Designing a nanobody against bacterial RNA polymerase subunit sigma-24

Target: MTDDREWLERMWSLHAGKVYAYAARRIGRAAAEDVVADTFVVAWRNRRRRPARELPWLYGVARRVVADRRRGEDRRRRLLDRIAAEPGGHDSPSEAAYAALEALGRLAPGDSEALMLTAWEGLTPTEAAAALGVTSASFRMRLSRARRRLLAEMSSGDEVS

Starting nanobody, numbered sequentially along the chain: QVQLQESGGGLEQAGDSLRLSCAASGLTFSIYAFGWFRQAPGKEREFVAYISAFGGRTYYTNSVKGRFTISRDNAKNTVYLQMNSLKPEDTAVYYCARYFLPGRSLGPESADYWGQGTQVTVSS

This is the structural model for those sequences.
Amino acid sequence: MTDDREWLERMWSLHAGKVYAYAARRIGRAAAEDVVADTFVVAWRNRRRRPARELPWLYGVARRVVADRRRGEDRRRRLLDRIAAEPGGHDSPSEAAYAALEALGRLAPGDSEALMLTAWEGLTPTEAAAALGVTSASFRMRLSRARRRLLAEMSSGDEVS
Amino acid sequence: QVQLQESGGGLEQAGDSLRLSCAASGLTFSIYAFGWFRQAPGKEREFVAYISAFGGRTYYTNSVKGRFTISRDNAKNTVYLQMNSLKPEDTAVYYCARYFLPGRSLGPESADYWGQGTQVTVSS
Repeated sequence: MTDDREWLERMWSLHAGKVYAYAARRIGRAAAEDVVADTFVVAWRNRRRRPARELPWLYGVARRVVADRRRGEDRRRRLLDRIAAEPGGHDSPSEAAYAALEALGRLAPGDSEALMLTAWEGLTPTEAAAALGVTSASFRMRLSRARRRLLAEMSSGDEVS
Repeated sequence: QVQLQESGGGLEQAGDSLRLSCAASGLTFSIYAFGWFRQAPGKEREFVAYISAFGGRTYYTNSVKGRFTISRDNAKNTVYLQMNSLKPEDTAVYYCARYFLPGRSLGPESADYWGQGTQVTVSS
């Protein structure tokens, strides 16, 4: 269908770069294009039920695609590896930034994702709730808990070698 | 109208190199994945190489891995196939193809536009 193709092309033009960045931050650049491709296969399959909130919906799909790919991998390790491998000596992470990233990696996946969706993807709580398939009230409670747990992990992490 | 135009084919000797080009028009080039296919006389058209829209993901059929490199130049709306260490079995008509956007299937059934082809002939 020409109309369905045009819709998918617009979706890609508007959002594929953001889905790429989402994936790269979570699973690395090597796999990020695969995640984008898989995400947009799902978008094509769902073209007759077009989402009202396109980008949050695409992030929700991408989250599932990332989860399927990283079964058994150390998420904390990948976050640290990506930061350590980035060029730009003047933008090198501080000790506090490394501690925050390490602590983020130790959180439960739902807690860390809530923090990342708001801090890195810049979603409002309502948008992030939509991406995760939860209510806005539930997401706000998860986000509050995740923030407290992150701070607690950062204090604990300071004592670990 | 979407048009794909291959060029760069010719007669080469085994061990030589050749670069094919595919100029695309009538489309927003940067959002599409592209592939190269080839068809030898009496054989079915077969997949050779794939490049994703972002250019960071490539796939090759086993017989060309390490010898052929697909690339793209979004500024020129052009896809390339660098063919090194040519063999007589590489003799075929080479086709450029555009994949439908969510292309995870690499077969010809997933391509929606084709060029007319360019002949590559490799002698011993």

All structures and outcomes here are computed predictions, and none has been tested by experiment.

1. What does F100R do to the starting design, our first template? It is inferior by the score. The binder's F100, in CDR3, rests against target R5 and W44, whereas the arginine variant has no reliable pose. Placing a positive charge beside R5 is a plausible cause. The template stays.

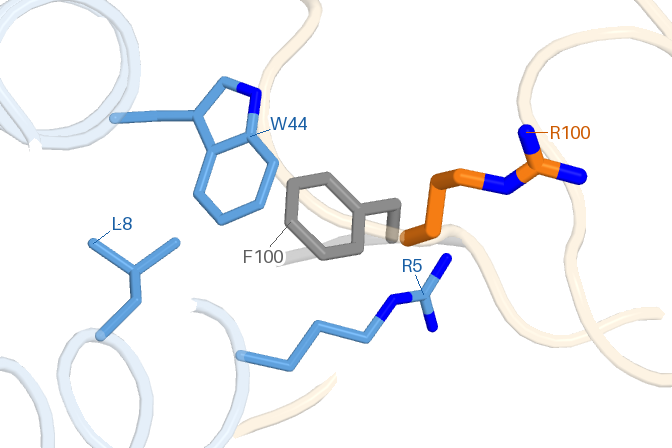
F100R near target R5, L8 and W44, with the old side chain gray, the new one orange and target residues blue. Dashes in these pictures mark polar contacts in a single prediction; only those that persist from model to model count as bonds in the text.

2. How does L101R + P102I fare in the same loop? The pair is also inferior and is dropped. In the template, both residues touch target L8, and P102 also meets V41 and W44. The variant cannot be placed with confidence. A charge near this hydrophobic patch or the loss of proline's rigidity could be responsible.

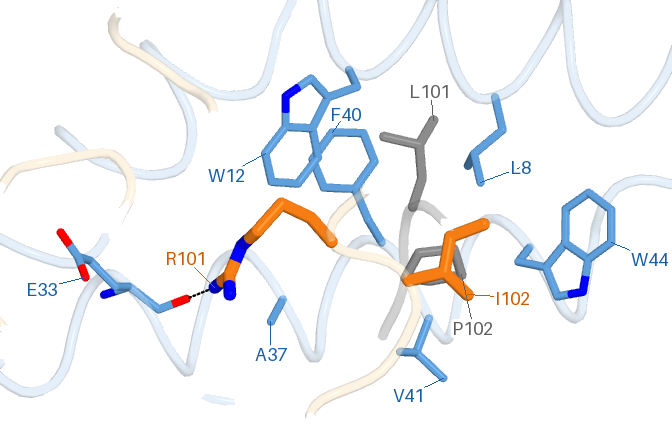
L101R + P102I with target L8, W12, V41 and W44.

3. What happens with Y32L in CDR1? The score is about level, so the template stays. Tyrosine packs against target E9 and hydrogen-bonds to it, while leucine only grazes target W12. The binder's R98 gains a salt bridge to E9, which may make up for the lost bond.

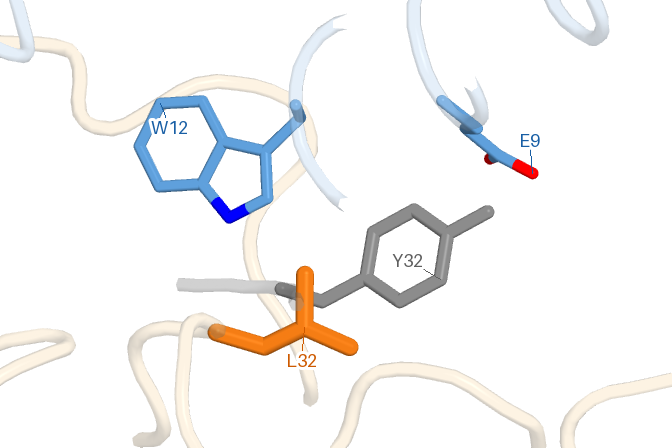
Y32L with target E9 and W12.

4. And L101Y in CDR3? It makes no real difference and is not kept. Tyrosine lies against target L8 just as leucine does. Elsewhere, binder Y32 gains contact with target W12, while binder R104 loses its salt bridges to target D34 and D38 and moves away from the like-charged R69. Those bridges seem dispensable here.

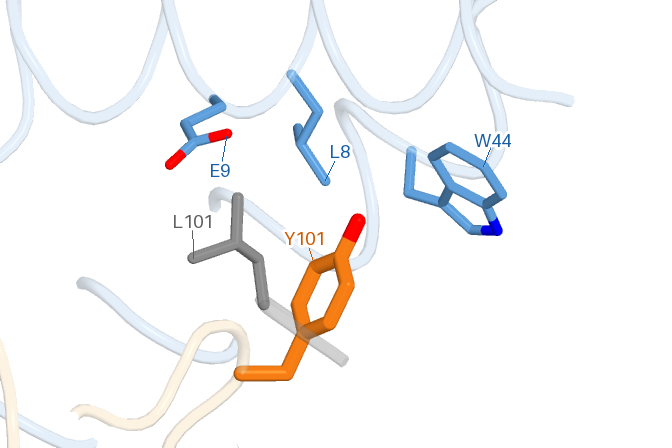
L101Y with target L8, E9 and W44.

5. What comes of F54L + F100S + R104S? The result is far inferior by the score and is discarded. In CDR2, F54 sits among target W12, A16, Y20, E33 and V36. Its ring disappears along with that of F100 and the charge of R104, and no dependable pose remains. Shrinking three contacting side chains probably removes too much, though their shares cannot be separated.

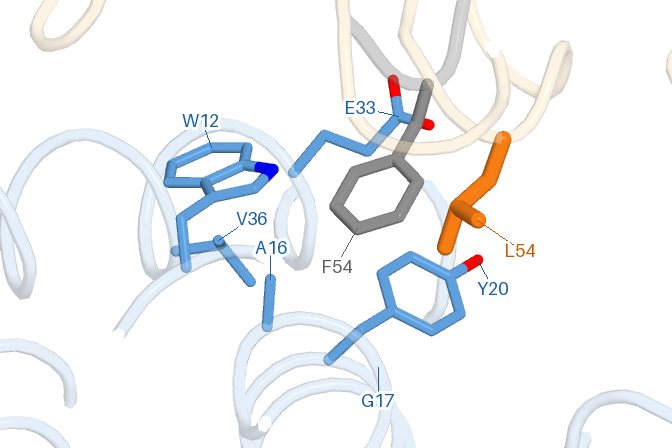
F54L with target W12, A16, Y20, E33 and V36.

6. How does S52T + R104M compare? The template is superior and stays. Its S52, in CDR2, hydrogen-bonds to target E33, and its R104 pairs with D34 and D38. The variant's placement is uncertain. Since step 4 loses the R104 bridges harmlessly, crowding by threonine's extra methyl group is a suspect, but an unproven one.

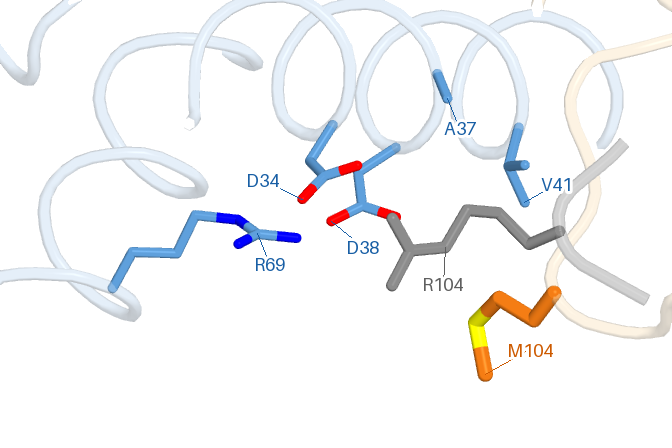
R104M with target D34, A37, D38 and R69.

7. What is the effect of I31W + S52K + P102F? This combination proves inferior and is set aside. Binder I31 leans on target E9 and W12, S52 bonds to E33, and P102 fits against L8, V41 and W44. All three replacements are bulkier, and the lack of a convincing pose may reflect overcrowding.

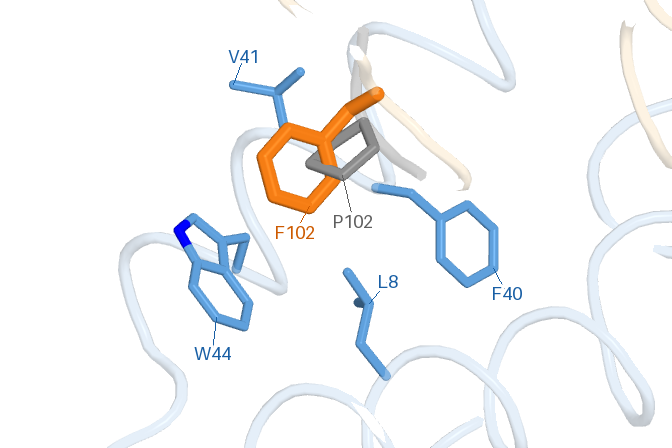
P102F with target L8, F40, V41 and W44.

8. Where does F54W + D112S lead? It is superior by the score and becomes the template. Tryptophan keeps the contacts with target A16, Y20, E33 and V36 but leaves W12, which binder Y32 and P102 now reach. Binder F100 also meets target E9. In CDR3, serine gives up the salt bridge to target R5, and R104 loses its bridge to D34. Improved packing may outweigh these losses, but neither change can claim the credit alone.

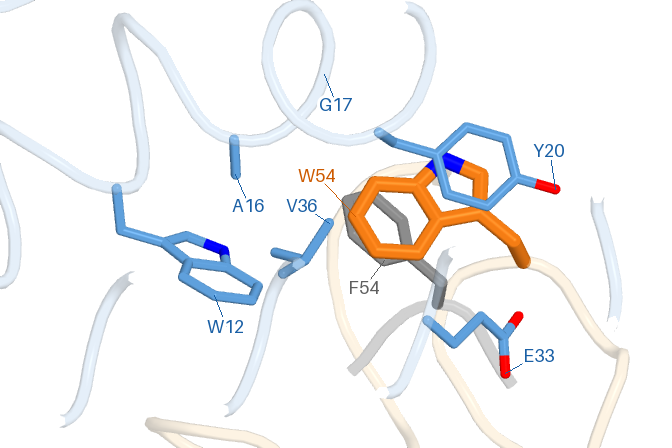
F54W with target W12, A16, Y20, E33 and V36.

9. What about G55N in CDR2? This single change is superior and is carried forward. Glycine offers target E33 only a backbone hydrogen bond. Asparagine keeps that bond and also packs against E33, while binder A53 adds a backbone bond to the same residue. The loop appears to enclose the carboxylate more completely, which would explain the gain.

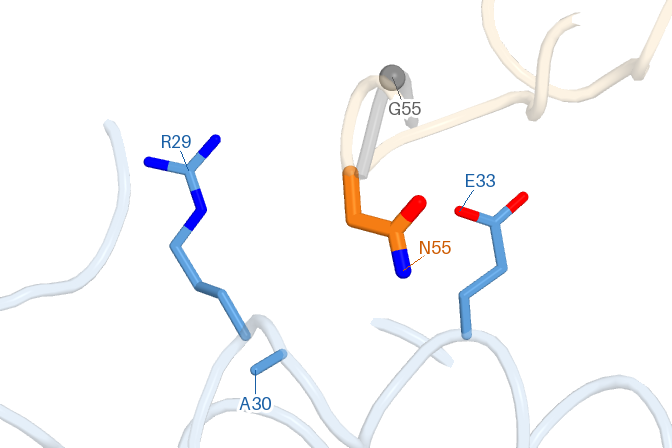
G55N with target R29, A30 and E33.

10. How does R57Y + S112F + Y113V turn out? By the score it is inferior, so the template stands. In CDR2, R57 forms a salt bridge with target D34, whereas tyrosine finds no lasting partner. In CDR3, F112 merely brushes target R5 and E9, and V113 loses a faint contact with E9. The missing bridge is the most visible loss and a likely contributor.

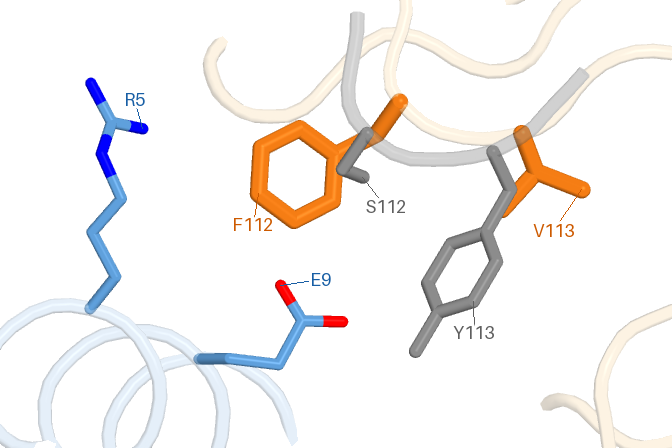
S112F + Y113V with target R5 and E9.

11. What follows from L101Y + P102N? The design is far inferior and is not kept. In this template, P102 rests on target A37 and V41. Asparagine loses both contacts, and the binder shifts position. Residue 101 has no stable contact before or after, and L101Y is neutral in step 4, so suspicion falls on the polar replacement for proline.

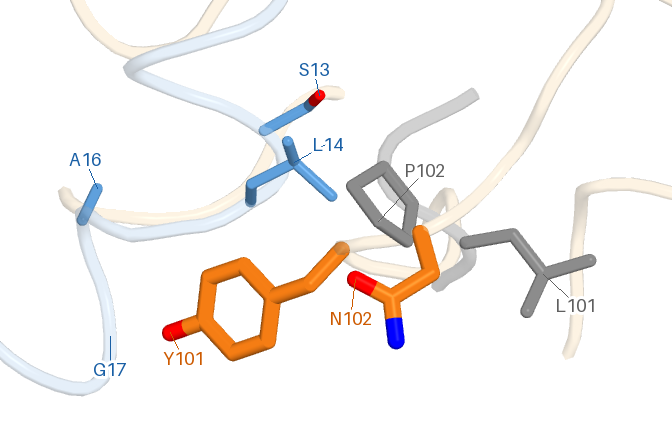
L101Y + P102N with target S13, L14, A16 and G17.

12. What does I31V + W54F bring? The score is essentially unchanged, and the template stays. Valine preserves the packing and backbone bond with target W12 but loses S13. Phenylalanine trades target V36 for G17. Binder N55 gains hydrogen bonds to target Y20 and the backbone of R29, and binder R57 gains a salt bridge to E33. Gains and losses may simply cancel.

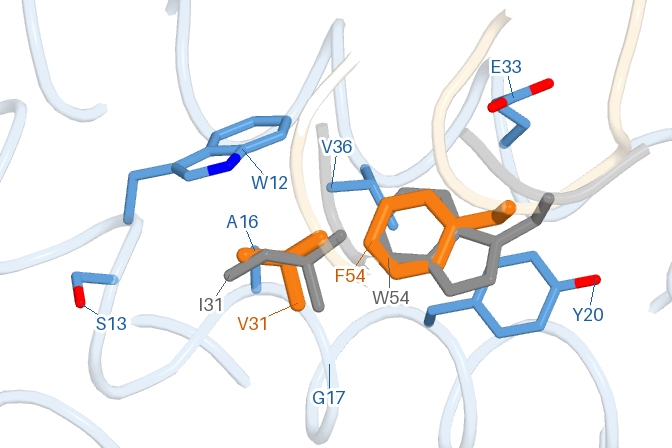
I31V + W54F with target W12, S13, G17, Y20, E33 and V36.

13. How does Y32F + R57P + P102Y perform? It comes out far inferior and is dropped. The template's Y32 touches target W12, R57 pairs with D34, and P102 covers A37 and V41. The variant has no trustworthy pose. Position 32 tolerates leucine in step 3, so the likelier causes are proline's lack of charge and constrained backbone at 57, or tyrosine's bulk at 102.

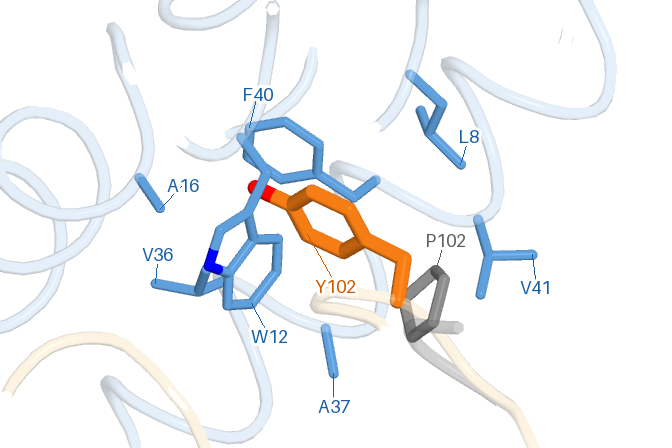
P102Y with target W12, A37, F40 and V41.

14. What happens with W54F + F100Q + L101V? The variant is superior by the score and takes over as the template. Phenylalanine leaves target W12 and V36 and gains G17, while binder N55 again bonds to target Y20 and R29. Glutamine surrenders the packing of F100 on target R5, L8 and E9, only skimming R5. Where L101 has no firm contact, V101 packs against E9 and W12 and makes a backbone bond to R5. As W54F is part of a neutral pair in step 12, the rearranged CDR3 may supply the gain.

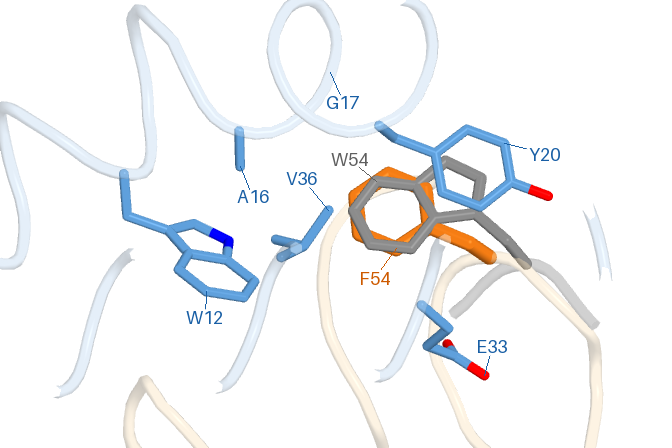
W54F with target W12, A16, G17, Y20, E33 and V36.

15. What does S52R + F54Y do? The score marks it as far inferior, and the template is retained. Binder S52 bonds to target E33, while F54 lies against A16, G17, Y20 and E33. No credible pose emerges for the variant. Arginine may be too long despite its complementary charge, and tyrosine's hydroxyl may be hard to bury.

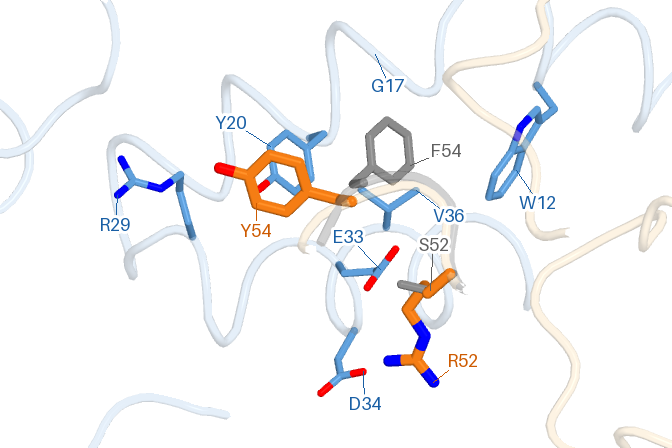
S52R + F54Y with target G17, Y20, E33 and D34.

16. And what of F54Y + V101I + S112E? This too is far inferior and is discarded. The changes alter the ring beside target Y20, enlarge the residue against E9 and W12, and put an acid where serine grazes E9. The variant cannot be positioned reliably. F54Y is shared with step 15, which casts suspicion on the hydroxyl, although that change is never tested alone.

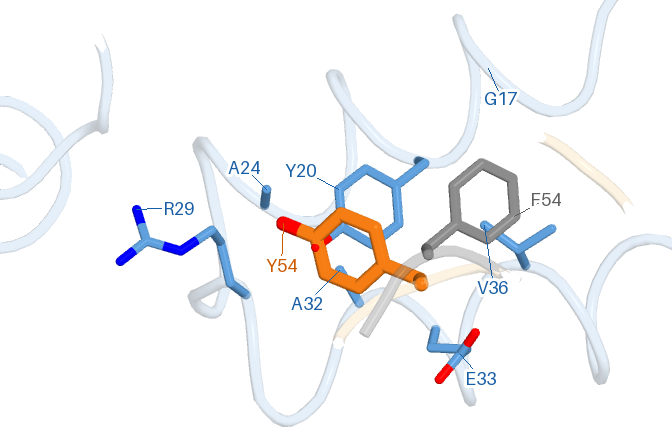
F54Y with target G17, Y20, E33 and V36.

The best design overall comes from step 14 and differs from the start by G55N + F100Q + L101V + D112S. It is far superior to the start by the score, and its predicted interface is moderately confident.

Final nanobody: QVQLQESGGGLEQAGDSLRLSCAASGLTFSIYAFGWFRQAPGKEREFVAYISAFNGRTYYTNSVKGRFTISRDNAKNTVYLQMNSLKPEDTAVYYCARYQVPGRSLGPESASYWGQGTQVTVSS

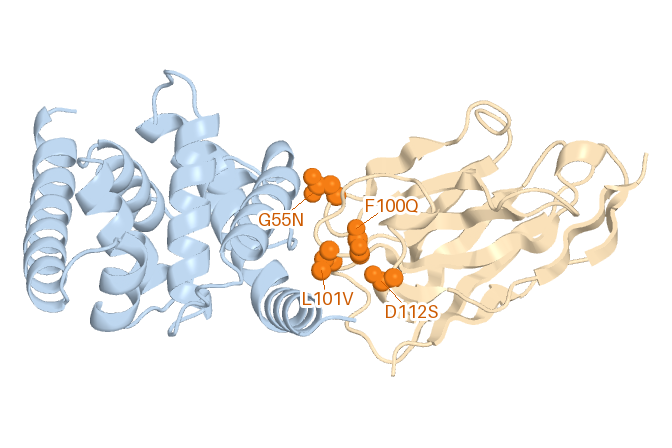
The final complex, with the target pale blue, the binder pale orange and side chains that differ from the start as orange spheres.

Against this target, the predictions favor a CDR2 loop that surrounds target E33 with hydrogen bonds, from binder S52 and the backbone of positions 53 to 55. Asparagine at 55 is the only improvement isolated as a single change. Position 54 suits phenylalanine or tryptophan against target A16 and Y20, and arginine at 57 complements the acidic E33 and D34.

Target W12 favors hydrophobic neighbors, supplied by binder I31, Y32 and V101, while binder R98 pairs with nearby target E9. Binder P102 covers the hydrophobic patch of target A37, F40 and V41. The ring at binder position 100 and the starting salt bridges from R104 and D112 appear dispensable.

The predictions argue against arginine at binder position 100, near target R5. They also disfavor larger residues at 52, leucine or tyrosine at 54, and replacing R57 or P102, although these warnings all rest on changes made in combination.